# Reshaping a nanobody interface with a Toprim domain-containing protein

The target is a Toprim domain-containing protein from Candidatus Woesearchaeota.

Target sequence: MRKIQNIKMFYTQQELLELLNKIKEEDILIIVEGKKDKAALENFEIKNIKILNGKDIWNRCEEIAQNNEEVIILTDFDKKGKELYSKIAKNCEKLGIKVNKIYREQLQKHTKLSHIEGLKTYMENLE

Starting nanobody, numbered sequentially along its chain: QVQLQESGGGLVQAGGSLRLSCAASGNTSRIISMGWYRQAPGKEREFVAAIFGTTATKYADSVKGRFTISRDNAKNTVYLQMNSLKPEDTAVYYCASNFGDYWGQGTQVTVSS

The two are predicted to dock like this:
């Protein structure tokens, strides 16, 4: 008797575009690591973006808290990016900023993307 | 929390049709996509179909051309239209959101020859 496991489902190009369009429509502040990550998201008309590279995280989150009740954190999915995510999320939570995890989780689960800056090339190579 | 409720399962003859429904309630803002999985006796759960928004669809090869997933624009409800049913389609059909983040209880579909 052959068992068919639930196969990890990767997004098609159309599905990833729909996710990115939903991110755009939410217009929630997005925190990224650097200028190349910001530019990668701007290719998809996602514009509400702030760069936070690990320096002085608490003070930067305090500035964010003044005008934002919720953030999306899109740091890279490698070890360094996950560590930065945790630091930013912890500080945001202490300041009462809601960390919206759904989009990062979906990208992590359903794409092979490792670095946010590679989003356009990754998208172009999908079917 | 998201709650998913399936309906529309039953017994149908081979070659027949059946329409499944799945209604979502609770914290539905966390739902990016909705879809269907199935599990036959002694087999592992397998992907059947999913929909993002109202038009972006994905199907397992085994159901392509026979099953159609759709979504009600005004409701958090998705449908699976199953045509040209085969005995091999016999399974418990589960509604799921976001490719498995939340699951319904399942509805039995039995296709007799």

All structures and binding outcomes described here were computed, not measured.

## CDR3 at the target's Q106 and K109

In step 1, the D101E variant was predicted to be a much weaker binder than its parent, the starting design. In CDR3, D101 had made a hydrogen bond to the target's Q106 and a salt bridge to its K109. Glutamate kept the charge but gave no reliable binding pose, suggesting that the extra methylene put the carboxylate out of position.

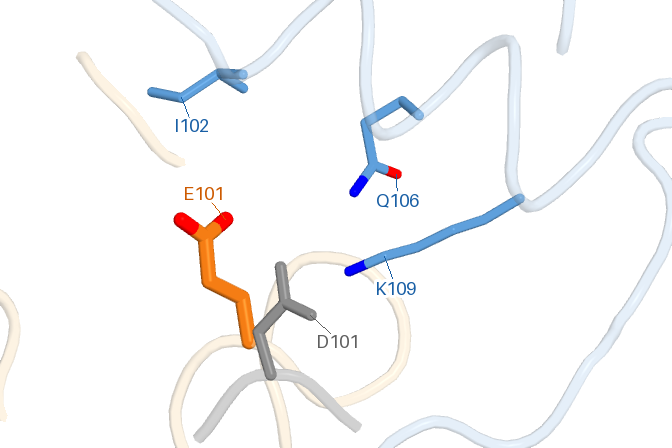
D101E near target I102, Q106 and K109, with the old side chain in gray, the new one in orange and target residues in blue. Throughout, dashed lines are the polar contacts of just the one model drawn; the description keeps to bonds found in a majority of the models.

In step 2, the predicted effect of D101Q on binding was a reduction. The neutral amide hydrogen-bonded to target E105, giving up both Q106 and K109, and the binder's N98 also lost Q106. New salt bridges from the binder's R30 to target E26 and E70 apparently did not compensate, so D101 stayed.

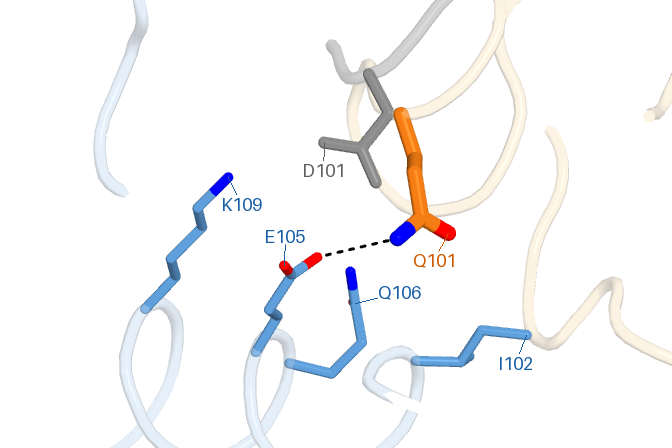
D101Q with target I102, E105, Q106 and K109.

## Hydrophobic side chains across the three loops

Step 3 assessed F52Y in CDR2, and the binder was predicted to underperform the parent by a wide margin. F52 had rested against the target's Y11, E15 and E18. With tyrosine, the complex could not be modelled with confidence, perhaps because the added hydroxyl had no room or was costly to bury.

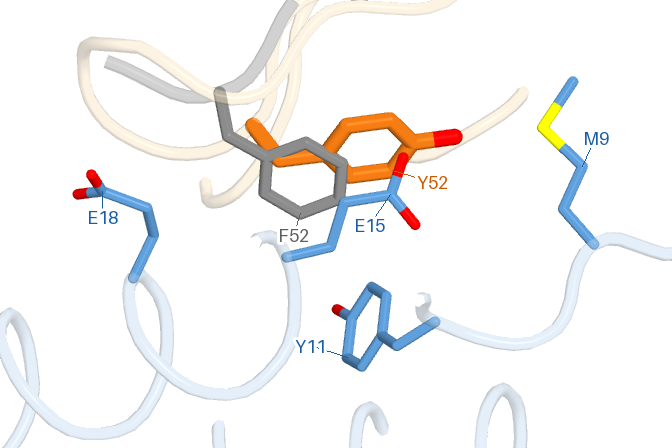
F52Y with target M9, Y11, E15 and E18.

With I31Q in CDR1, step 4, predicted binding suffered badly. I31 had only grazed target K22, yet the variant had no dependable pose. So light a contact did not explain the loss, though isoleucine may have helped shape the loop.

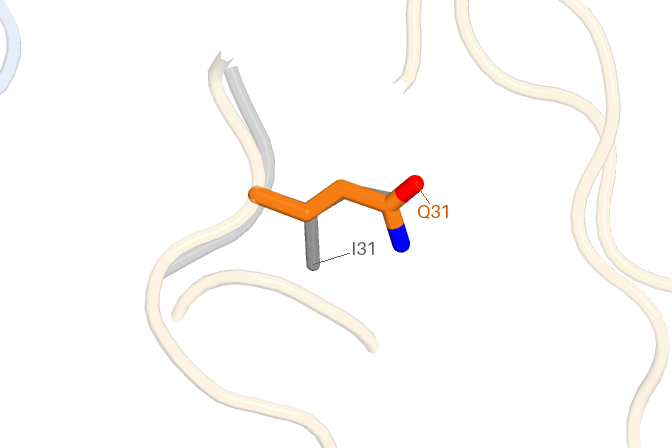
I31Q overlaid on the parent's pose, with no target residue near enough to be drawn.

Step 5 made the CDR3 mutant F99A, and its computed target binding was greatly diminished. The F99 ring had nestled against the target's M9, Y11 and H110. Alanine gave no convincing pose, probably because a methyl group could not cover this largely hydrophobic patch.

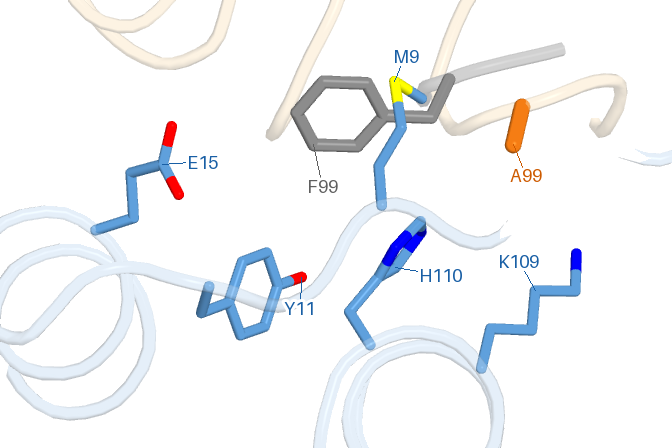
F99A with target M9, Y11, E15, K109 and H110.

In step 6, the F99L variant was predicted to be a stronger binder than the parent. Leucine still reached target M9, Y11 and H110, so the patch seemed to need hydrophobic bulk but not necessarily a ring. Elsewhere, the binder's framework residue R45 met target I4, while its R30 came close to the like-charged target K98. These mixed changes did not clearly explain the gain. F99L was carried forward.

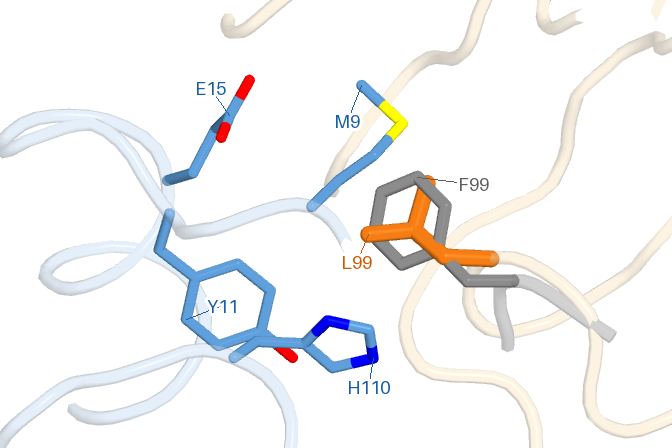
F99L with target M9, Y11, E15 and H110.

## CDR2 and its neighbours along the target helices

Step 7 combined R30I, T55R and N98S, and the predicted effect on binding was a large reduction. In the parent, R30 of CDR1 had lain against target I102, T55 of CDR2 had brushed target E18, and N98 of CDR3 had leaned on target Q106. Removing the positive charge near target K98 and placing one near E18 might have looked helpful, but no trustworthy pose emerged. The loss could not be assigned to any one substitution.

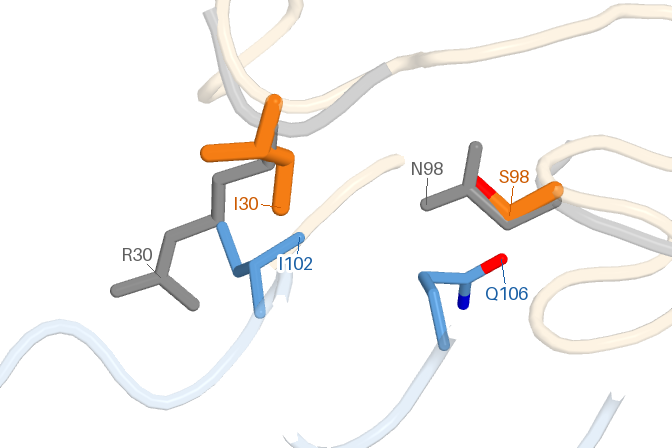
R30I and N98S with target I102 and Q106.

Step 8 assessed F52T, A56N and D101G together, and the binder was expected to fall far short of the parent. Threonine shrank the side chain facing target Y11, E15 and E18, asparagine enlarged the one beside target Q14, and glycine removed the partner of target Q106 and K109. The variant had no well-defined pose, and any of these changes could have contributed.

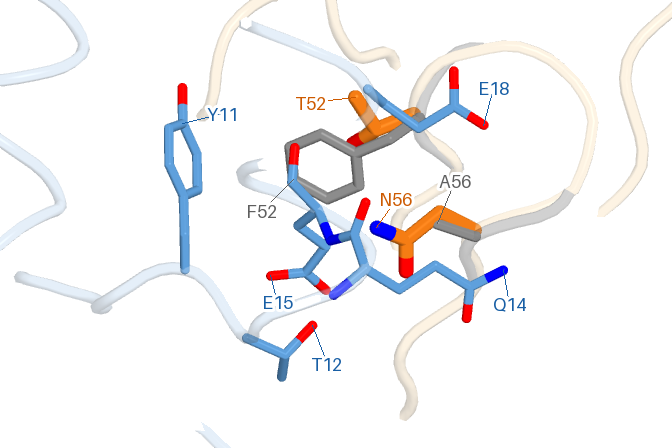
F52T and A56N overlaid on the parent's pose, with target Y11, T12, Q14, E15 and E18.

With F52L alone, step 9, predicted binding suffered. Leucine kept the ring's contacts with target Y11, E15 and E18 and added L19. The binder's R30 also moved away from target K98 and formed a salt bridge with target E105. The contacts therefore did not account for the decline, although the flat ring may have fitted this parent more closely.

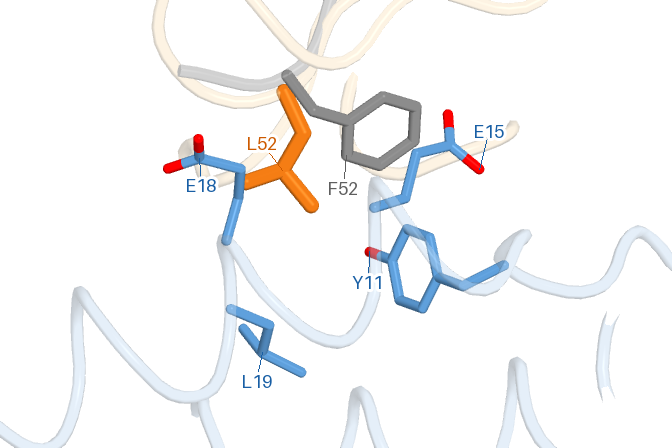
F52L with target Y11, E15, E18 and L19.

Step 10 made the CDR2 mutant A56S, and its modelled target binding was sharply diminished. Alanine had sat against target Q14, whereas serine only skimmed Q14 and E15, and the binder's F52 lost target E18. A new hydrogen bond from framework E44 to target Q5 evidently did not offset this. The hydroxyl may have loosened the fit of CDR2 against the helix.

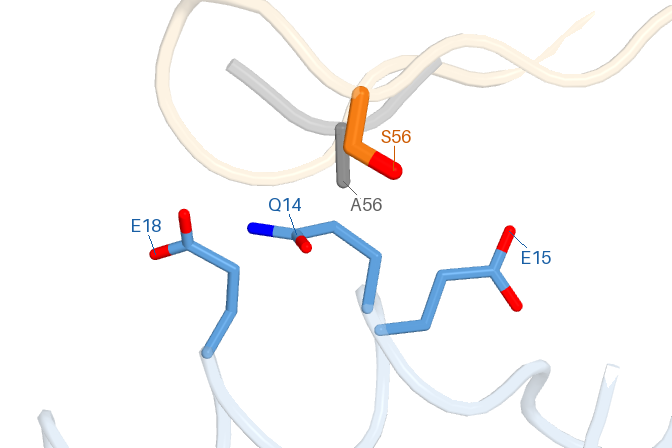
A56S with target Q14, E15 and E18.

In step 11, the K58R variant was predicted to be a stronger binder than the parent. Like lysine, this CDR2 arginine lay along target M9, hydrogen-bonded to the F10 backbone and formed a salt bridge with E15. Its broad guanidinium group may have served the backbone and the carboxylate together more easily. The binder's R30 also no longer crowded target K98. The new parent carried K58R and F99L.

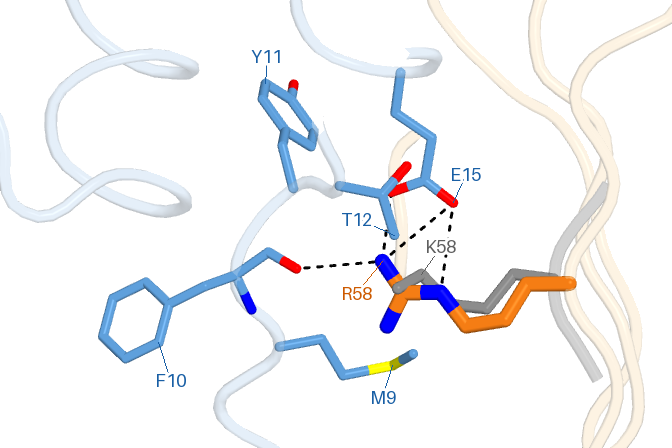
K58R with target M9, F10, Y11, T12 and E15.

## The surface around the target's Y11 and E15

Step 12 combined R30S, F52L and R58Q, and the predicted effect on binding was a steep reduction. S30 touched target I102 but lacked arginine's salt bridge to E105. Q58 hydrogen-bonded to the target's F10 backbone and E15, but lost the charge pairing and the M9 contact. L52 extended to target L19 and K22, while the binder's I32 lost both. The missing salt bridges were a plausible cause, though the step did not separate the substitutions.

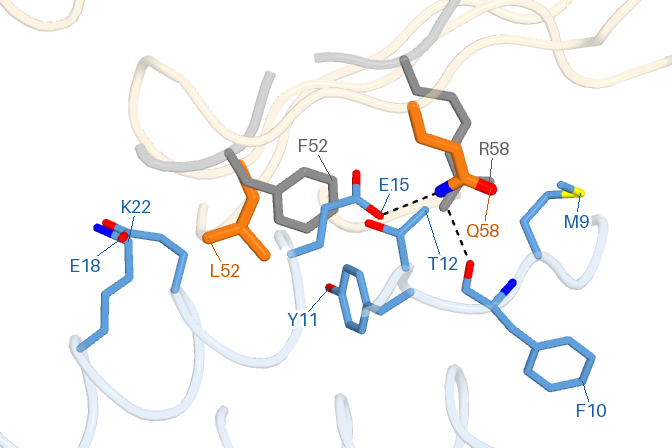
F52L and R58Q with target M9, F10, Y11, T12, E15, E18 and K22.

Step 13 assessed R30S, R58Q and L99Y, and the binder was predicted to underperform the parent. The salt bridges to target E105 and E15 again disappeared, and Q58 retained only a hydrogen bond to E15. Y99 kept target Y11 and H110 and gained its own hydrogen bond to E15, but lost M9. With so much changing together, the tyrosine's contribution remained unclear.

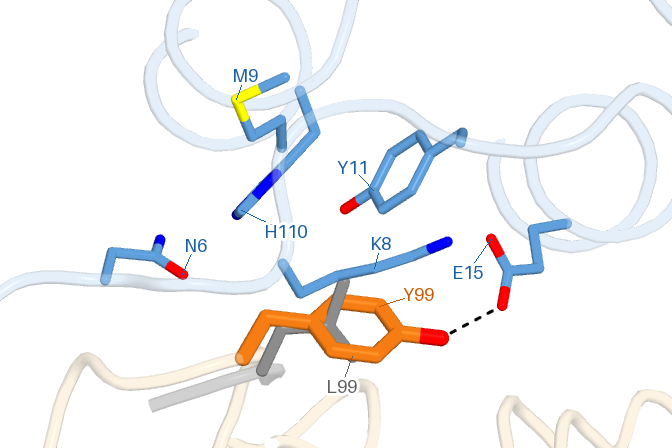
L99Y with target N6, K8, M9, Y11, E15 and H110.

With F52L, T57I and L99Y, step 14, predicted binding improved. Y99 covered target M9, Y11 and H110 while hydrogen-bonding to E15, and L52 preserved the contacts with target Y11, E15 and E18. I57 in CDR2 lightly touched target Q14, where threonine had made no lasting contact. Nearby, the binder's T55 gained a hydrogen bond to target E18, and its A56 met target E15.

F52L had lowered predicted binding in an earlier parent, L99Y had appeared in a losing combination, and T57I was never tried alone. The gain could therefore be credited only to the set, and all three substitutions were carried forward.

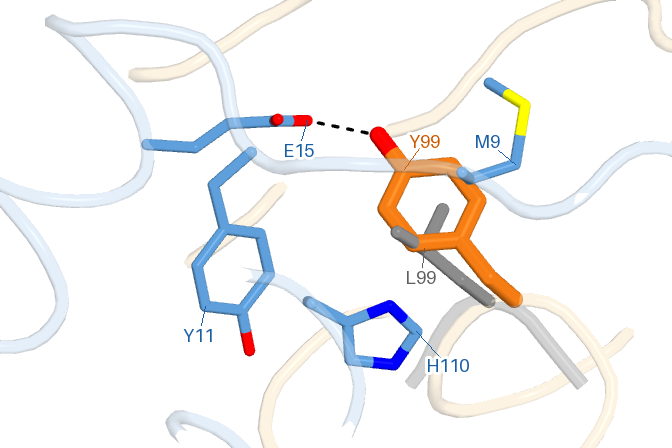
L99Y with target M9, Y11, E15 and H110.

Step 15 made the mutant Y99S, and its computed target binding was greatly diminished. Serine only glanced off target I7, K109 and H110, losing the M9 and Y11 contacts and the hydrogen bond to E15. As with alanine, the side chain was probably too small for the patch, and a hydroxyl without the ring did not reach E15.

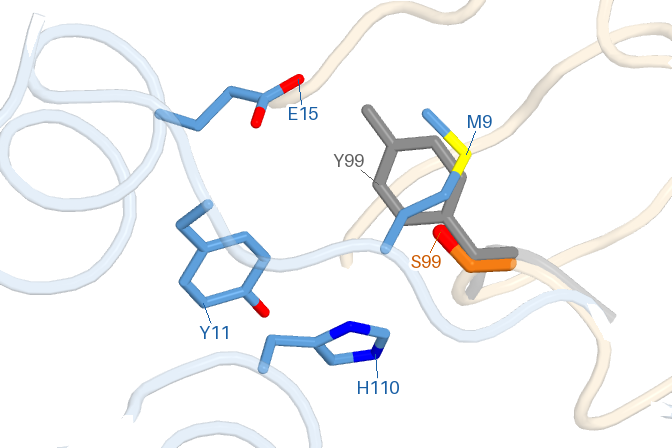
Y99S with target M9, Y11, E15 and H110.

In step 16, the variant with L52S, G100E and D101S was predicted to be a far weaker binder than the parent. S52 lost target Y11 and scarcely reached E15 and E18. E100 in CDR3 brushed target I4 and I7, where glycine had made no persistent contact. S101 kept the hydrogen bond to target Q106 but not the salt bridge to K109. The whole binder shifted, its R30 trading target E105 for E26 and E70, and no single substitution could be blamed.

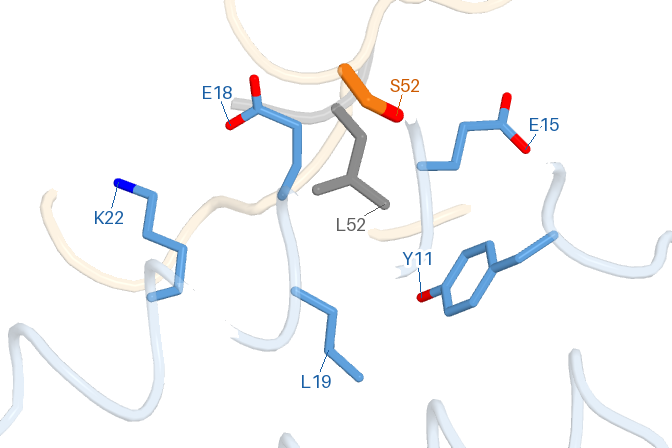
L52S with target Y11, E15, E18, L19 and K22.

## The interface as a whole

The best design came from step 14 and differed from the start by F52L, T57I, K58R and F99Y. It had a confidently modelled interface and was predicted to bind far better than the starting nanobody.

Its sequence: QVQLQESGGGLVQAGGSLRLSCAASGNTSRIISMGWYRQAPGKEREFVAAILGTTAIRYADSVKGRFTISRDNAKNTVYLQMNSLKPEDTAVYYCASNYGDYWGQGTQVTVSS

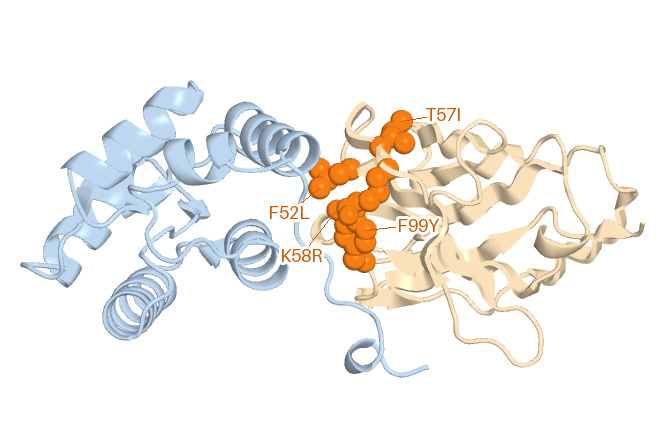
The final complex, with the target in pale blue, the binder in pale orange and side chains that differ from the start as orange spheres.

The predictions favored a large hydrophobic side chain at binder position 99, covering target M9, Y11 and H110. Leucine served well, and tyrosine could also hydrogen-bond to target E15. Position 52 suited a nonpolar residue against target Y11, E15 and E18: phenylalanine was preferred in a direct comparison, while leucine worked alongside I57 and Y99. I32, never varied, supplied further hydrophobic contact around target L19, I102 and Y103.

Around this core, the models favored charges of the right reach: arginine at binder position 58 for the target's F10 backbone and E15, and aspartate at 101 for its Q106 and K109. The best design also kept R30 paired with target E105, although that arginine was only ever replaced in combinations.

The predictions argued against small residues at 99, tyrosine at 52, serine at 56, glutamine at 31, and glutamate or glutamine at 101. Combinations that put small polar residues at 52 or removed the charges at 30 and 58 also fared poorly.